Reading a nanobody's interface with TsaE, side chain by side chain

The target is the tRNA threonylcarbamoyladenosine biosynthesis protein TsaE from Verrucomicrobiota: MKKILTSEKETREFGAEIAGDLRPGDVLGLMGQLGAGKTHFTQGIVAALGSETAVTSPTFTLVNEYHDGRLPVFHFDFYRMDSPDEVVKIGWDEFLDEPGVVIVEWADKFPELLPDHTTWWKFSMAEDESRVLES

The starting binder is a 118-residue nanobody: QVQLVESGGGLVQPGGSLRLSCVASGFTLSNFQINWFRQAPGKEREFVAGVLFPFDLMYYADSVKGRFTVSRDDAKNTVYLQMNSLKPEDTGVYYCKRNRNRPGPDLWGQGTQVTVSS

A model of the two together, with the target as the first chain:
Amino acid sequence: MKKILTSEKETREFGAEIAGDLRPGDVLGLMGQLGAGKTHFTQGIVAALGSETAVTSPTFTLVNEYHDGRLPVFHFDFYRMDSPDEVVKIGWDEFLDEPGVVIVEWADKFPELLPDHTTWWKFSMAEDESRVLES
Amino acid sequence: QVQLVESGGGLVQPGGSLRLSCVASGFTLSNFQINWFRQAPGKEREFVAGVLFPFDLMYYADSVKGRFTVSRDDAKNTVYLQMNSLKPEDTGVYYCKRNRNRPGPDLWGQGTQVTVSS
């Protein structure tokens, strides 16, 4: 699937559309350059699940948890992690076993950690500066 | 019958080359992530290299970058690991792995032995 998005609002709206199909145990792996819309996509998902919590990047917290929607969301960012072992030490396997949705920004930093049922999304910028989202 | 089968291992001199094959049966590789791991005697399995098929993204452990290359042949349902400039520390059993699928465990091959010694 390929989607062309021309604004942050469109990126959040597409995240909301994807959220309608999410089920417990789903994993989303987000990859692509800084500023290409990964966190906005996540904002759209979390809001569409019914959470009123503001979504921020978990760059420094390592994982942010959103429990106030119809599904728990466990939001990871691998950007500042130095090794797969650091991810495992914060309970990665336990989060994968929880009934909820795992969303990982910069997932391509440690692709070996993500399960086969992961839906991968690649964020990029087209020549006309629109955002391209591929899965 | 879902399985992965590795082949191509052997004894080789330092500086030599080997090409490993990982053949999938019972499923098509094109929607999966396939990783190579290795295990030296007395050590834990370690990641070596992999491919994320949907985006043709190949990735490597730092210890093998520039020496090892992953490739694929979709018609043969096979992933290859080309190992060049082999060192004694590359010795071990090499496994290919399809990552965990929900529900159920990861799928591992039986492994193929690589021995690098003078």

The site on TsaE spans helical residues, including Asp97, Asp108, Pro111 and Glu112, a loop from Leu114 to His117, and strand residues such as Met31, Trp120, Lys122 and Glu134. Numbering runs sequentially along each chain, without an antibody scheme.

Every structure and binding outcome here is computed, not measured. Each mutant carries replacements in the nanobody and is compared with the reference, the best design so far.

1. Problem: After N101S, how well does the nanobody bind? Solution: It is predicted to bind better. Asn101, in CDR3, only grazes the target's Asp116 and His117, whereas serine hydrogen-bonds to Asp116. A short hydroxyl side chain suits a carboxylate, which may explain the gain even as the binder's Phe55 loses contact with the target's Trp120. This mutant becomes the reference.

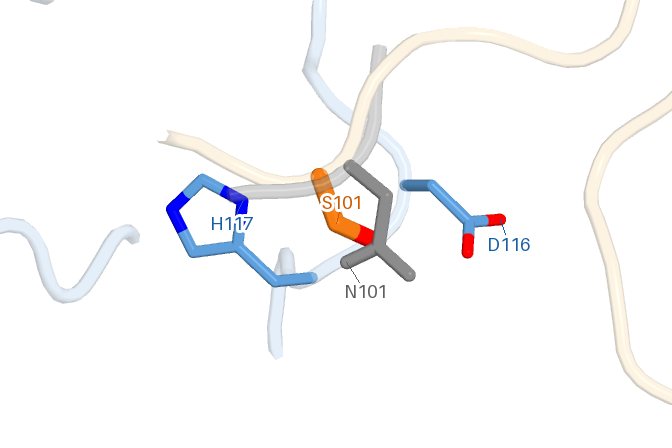
N101S beside Asp116 and His117, with the old side chain gray, the new one orange and target residues blue. Throughout, dashed lines are the polar contacts of just the one model drawn; some don't hold up in repeat predictions, and the text doesn't count them.

2. Problem: Do L52R and R98N disrupt association with the target? Solution: Yes, predicted association is severely disrupted. In the reference, CDR2's Leu52 rests against the target's Trp120, and CDR3's Arg98 brushes Asp116. The mutant has no reliable modelled pose. A charge may be unwelcome where leucine meets an aromatic ring, but the two replacements cannot be separated.

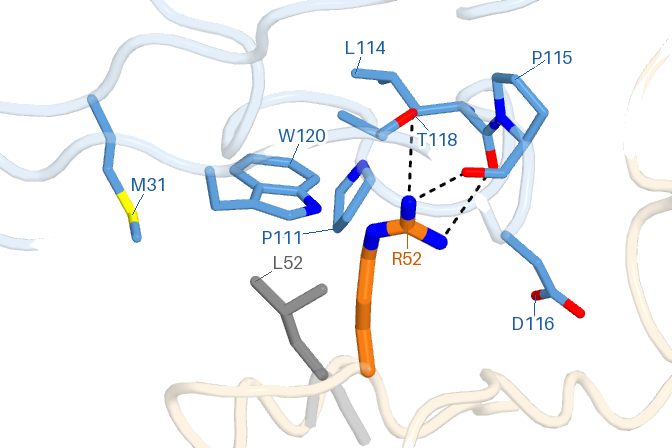
L52R, with target residues including Met31, Pro111 and Trp120.

3. Problem: Which binds more strongly, Y59Q or the reference? Solution: The reference, by a wide predicted margin. Tyr59 in CDR2 lies against the target's Pro111 and Glu112, and with glutamine the nanobody cannot be placed with confidence. Aromatic rings stack well on proline, so losing that flat surface is a plausible cause.

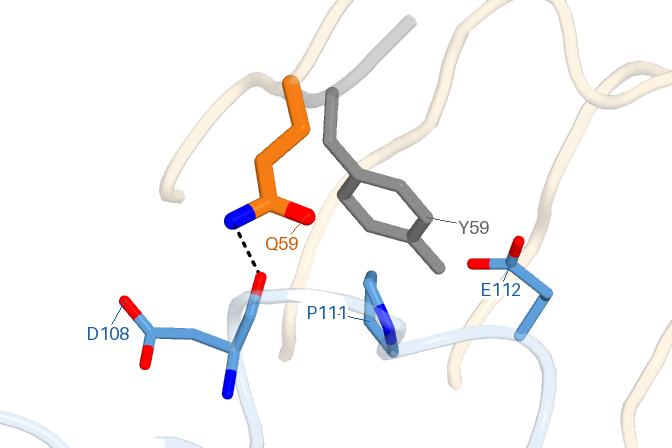
Y59Q near the target's Asp108, Pro111 and Glu112.

4. Problem: Do P54Q and L57Y cost us any binding? Solution: No, they bring a large predicted gain. In CDR2, Leu57 hardly reaches the target's Asp108, but tyrosine hydrogen-bonds to its backbone and presses against both Asp108 and Pro111. Position 54 trades proline's packing on the target's Trp120 for glutamine's light touch on Trp120 and Ser135. The tyrosine offers the more visible explanation, though neither replacement is isolated. Both enter the reference.

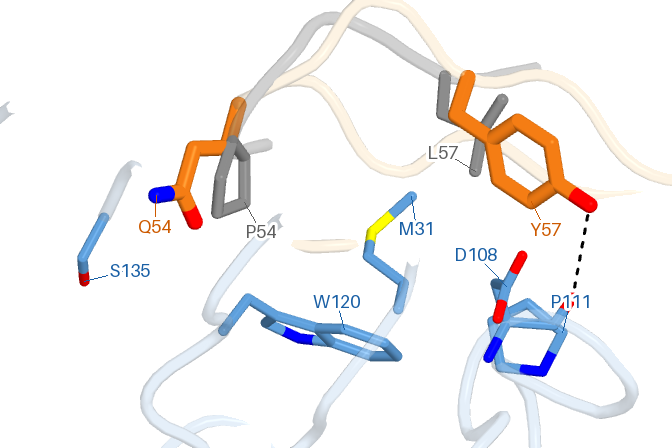
P54Q and L57Y, with the target's Asp108, Pro111, Trp120 and Ser135.

5. Problem: Do N35Y and S101N affect how the nanobody binds? Solution: They seem to: predicted binding weakens sharply. CDR1's Asn35 sits against the target's Glu112. Tyrosine keeps that contact, adds packing and a backbone hydrogen bond at Pro111, and the binder's Phe37 now meets Glu112. However, the binder's Gln33 and Tyr57 lose their hydrogen bonds to the target backbone, suggesting that the bulky ring displaces its neighbors. S101N also reverses an earlier gain, although here both serine and asparagine only skim the target's Asp116 and His117.

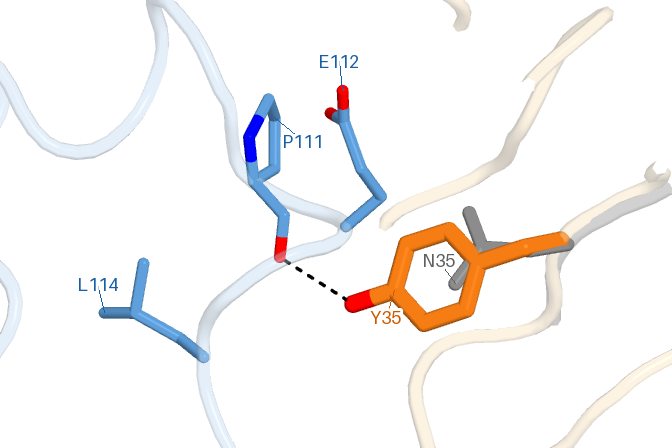
N35Y beside the target's Pro111, Glu112 and Leu114.

6. Problem: How well does the nanobody bind after R100H? Solution: Less well, the prediction says. Arg100 in CDR3 forms a salt bridge with the target's Asp97 and a backbone-to-backbone hydrogen bond with Asp116. Histidine keeps only the backbone bond. Being shorter and mostly uncharged, it is probably a poor partner for Asp97.

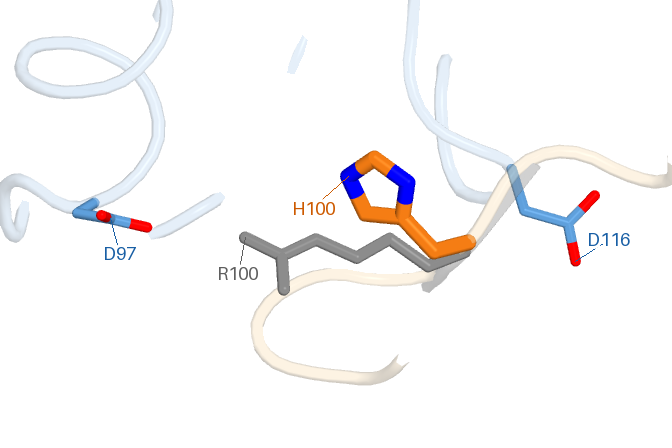
R100H with the target's Asp97 and Asp116.

7. Problem: Do R98N and R100F disrupt association? Solution: Yes, the computed disruption is large. Position 98 has little contact either way, but Phe100 loses both the salt bridge to the target's Asp97 and the backbone bond to Asp116. The binder's Asn99 also gives up its hydrogen bond to Glu112 and its packing on Pro115. This looks like a wider loosening of CDR3, to which either replacement could contribute.

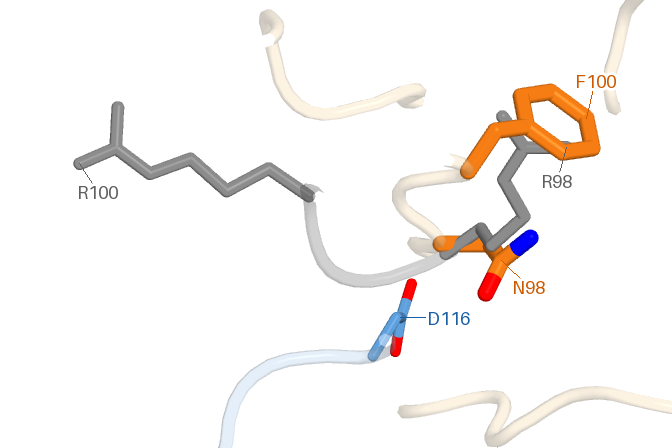
R98N and R100F near the target's Asp116, with the old binder laid onto the new pose.

8. Problem: Which binds more strongly, the reference or a mutant with S101I and R102N? Solution: The reference is predicted to be stronger. Ile101 grazes the target's Asp116 and His117 just as serine does, and Asn102 keeps arginine's packing and backbone hydrogen bond with His117. The binder's Gln33 even gains a backbone bond to Asp116. These contacts do not explain the decline.

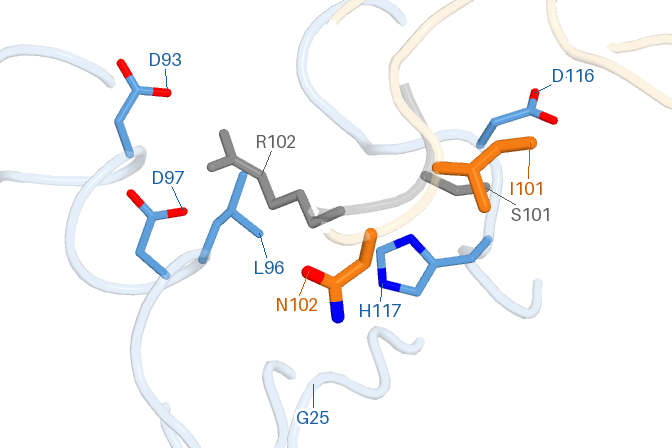
S101I and R102N, with target residues including Gly25, Asp97, Asp116 and His117.

9. Problem: Does Q54V cost us anything? Solution: Yes, some predicted binding is lost. Gln54 lightly touches the target's Trp120 and Ser135, and valine touches only Trp120. A flexible polar side chain may suit this spot better than a branched hydrophobic one, but such faint contacts are thin evidence.

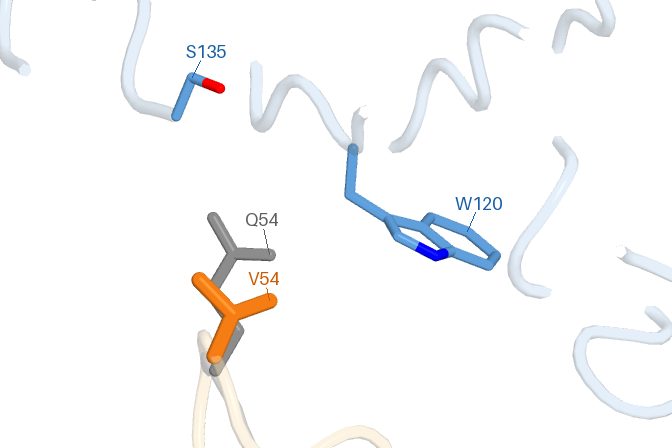
Q54V beside the target's Trp120 and Ser135.

10. Problem: Do Q33V and N99Q affect binding? Solution: They appear to: modelled binding is much weaker. CDR1's Gln33 packs against the target's Pro111 and hydrogen-bonds to its backbone. Valine's side chain cannot make that bond and only brushes the surface. Gln99 preserves asparagine's bonds to the target backbone at Glu112 and Leu114, while its packing shifts from Pro115 to Asp116. The missing bond at 33 is a likely contributor, though it is not isolated.

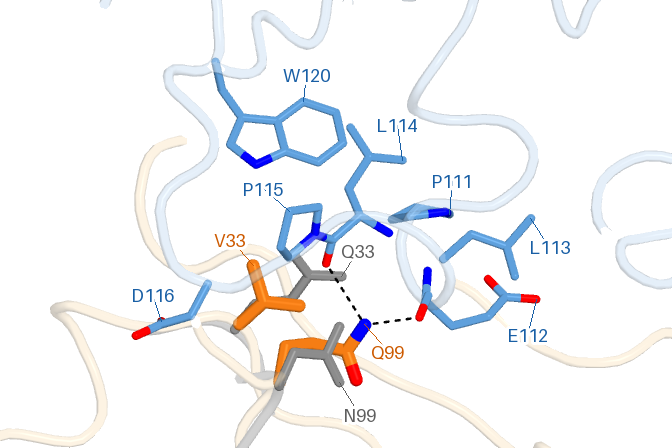
Q33V and N99Q along the target's Pro111 to Asp116, with Trp120.

11. Problem: After L52Y and N99G, how well does the nanobody bind? Solution: It is expected to bind far less well, and no trustworthy pose emerges. Glycine removes the Asn99 side chain from the target's backbone at Glu112 and Leu114, and makes CDR3 more flexible. Tyrosine may also be too large for Leu52's place against the target's Trp120. Either could be responsible.

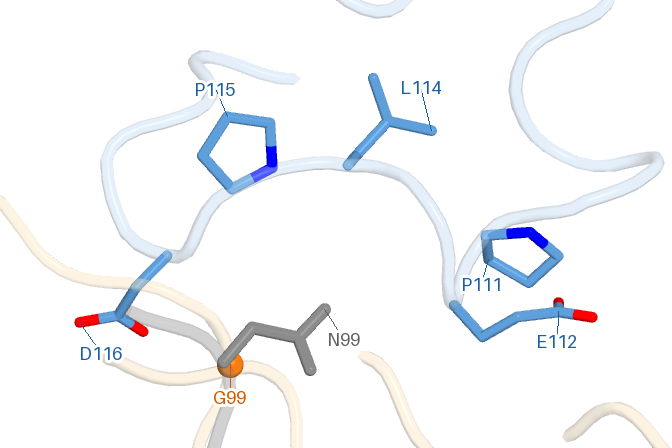
N99G, with target residues including Glu112, Leu114 and Pro115.

12. Problem: Do F55I and Y57P disrupt association? Solution: Yes, heavily, according to the prediction. In the reference, Phe55 covers the target's Met31, Lys122 and Glu134, while Tyr57 engages Asp108 and Pro111. The mutant finds no convincing pose. It lacks both CDR2 rings, and proline may also distort the loop.

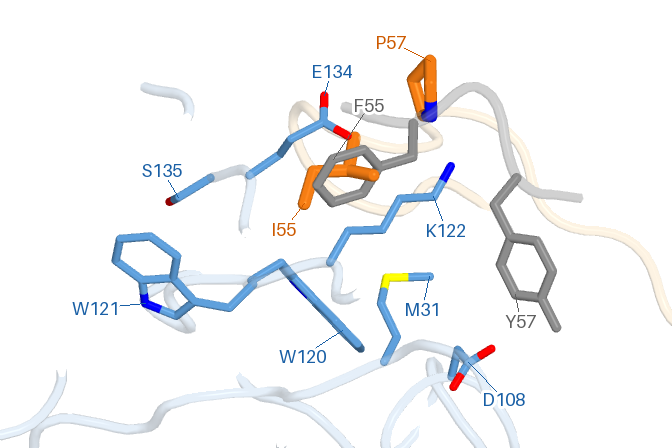
F55I and Y57P, with target residues including Met31, Asp108, Lys122 and Glu134.

13. Problem: Which binds more strongly, D106A or the reference? Solution: Neither; their predicted binding is about equal. At this CDR3 position, neither aspartate nor alanine makes lasting contact with the target, which probably explains the indifference. The reference keeps Asp106.

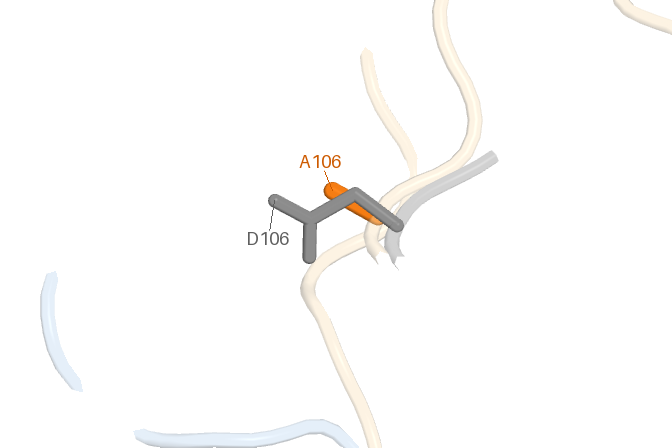
D106A, with no target residue close enough to be drawn.

14. Problem: Do F32H and R102N cost us any binding? Solution: No, predicted binding improves. CDR1's Phe32 simply leans on the target's Asp116, whereas histidine also hydrogen-bonds to it, as a polar ring can. Asn102 retains the contacts with His117. The binder's Gln33 gains a backbone bond to Asp116, and Arg98 now packs there too. Histidine is an attractive explanation, but R102N is never tested alone. Both join the reference.

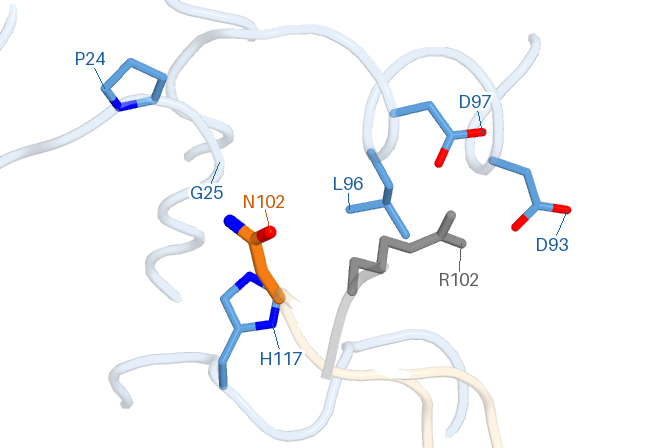
R102N, with target residues including Gly25, Asp97 and His117.

15. Problem: Do Y57N and R98Y affect binding? Solution: They seem to: computed binding falls steeply. Tyr57 packs against the target's Met31 and Asp108 and bonds to the Asp108 backbone, while the shorter asparagine hardly reaches them. Tyr98 only grazes the target's Asp116, where arginine packs. The binder's Asn99 picks up contact with Asp116, but His32 loses its packing there, and both Asn35 and Asn99 lose contacts with Glu112. The damage is widespread and cannot be pinned on one replacement.

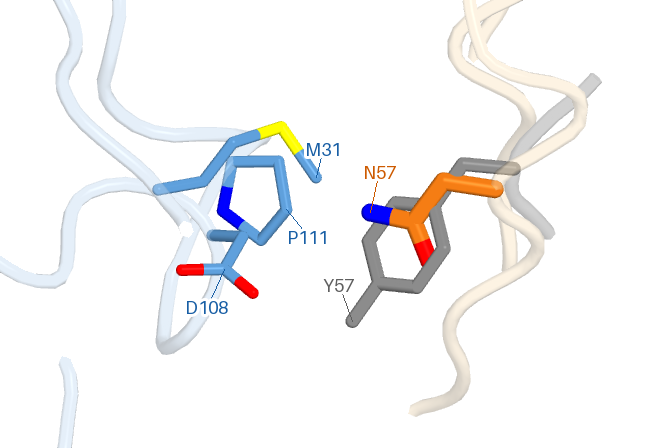
Y57N near the target's Met31, Asp108 and Pro111.

16. Problem: How well does the nanobody bind after F55I and Y59F? Solution: Far less well, by prediction. Phe55 spans the target's Met31, Trp120, Lys122 and Glu134, but isoleucine reaches only Met31. Phe59 preserves tyrosine's packing on Pro111 and Glu112, while the binder's Tyr57 loses its bond to the Asp108 backbone. The shrunken footprint at 55 is the likelier cause, though the missing hydroxyl at 59 may matter too.

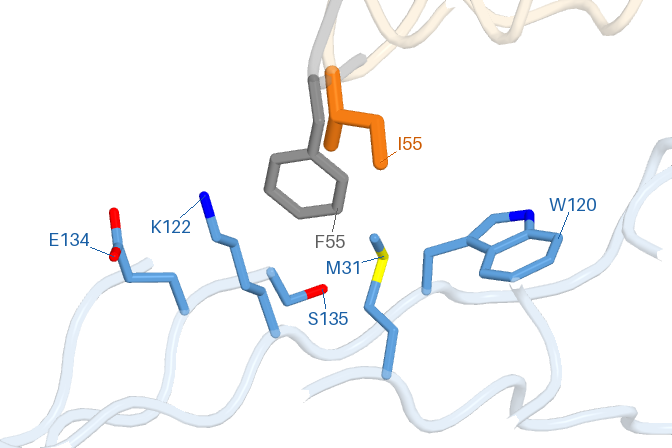
F55I with the target's Met31, Trp120, Lys122, Glu134 and Ser135.

The best design overall is mutant 14, carrying F32H, P54Q, L57Y, N101S and R102N. It has a confidently modelled interface and is predicted to bind far better than the start: QVQLVESGGGLVQPGGSLRLSCVASGFTLSNHQINWFRQAPGKEREFVAGVLFQFDYMYYADSVKGRFTVSRDDAKNTVYLQMNSLKPEDTGVYYCKRNRSNPGPDLWGQGTQVTVSS

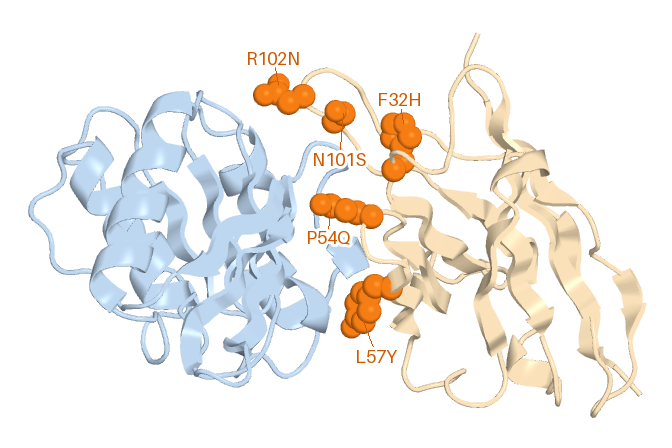
The final complex, with the target pale blue, the binder pale orange and side chains that differ from the start as orange spheres.

What does TsaE want from a binder? In CDR2, the predictions favor aromatic rings: Phe55 across the target's strands, Tyr57 at Asp108, and Tyr59 against Pro111 and Glu112. Beside them, they favor keeping leucine at 52, against Trp120, and glutamine over valine at 54.

In CDR1 and CDR3, they favor polar partners. The binder's Gln33 and Asn99 bond to the target backbone at Pro111, Glu112 and Leu114, while Arg100 supplies a positive charge for Asp97. The binder's His32 and a small Ser101 sit by the target's Asp116, and position 102 holds His117 with either arginine or asparagine.

The predictions discourage removing the CDR2 rings, giving up the charge at 100, or putting bulk at 35. Much of that evidence comes from paired replacements, so the single changes at 54, 59, 100 and 101 are the firmest guides.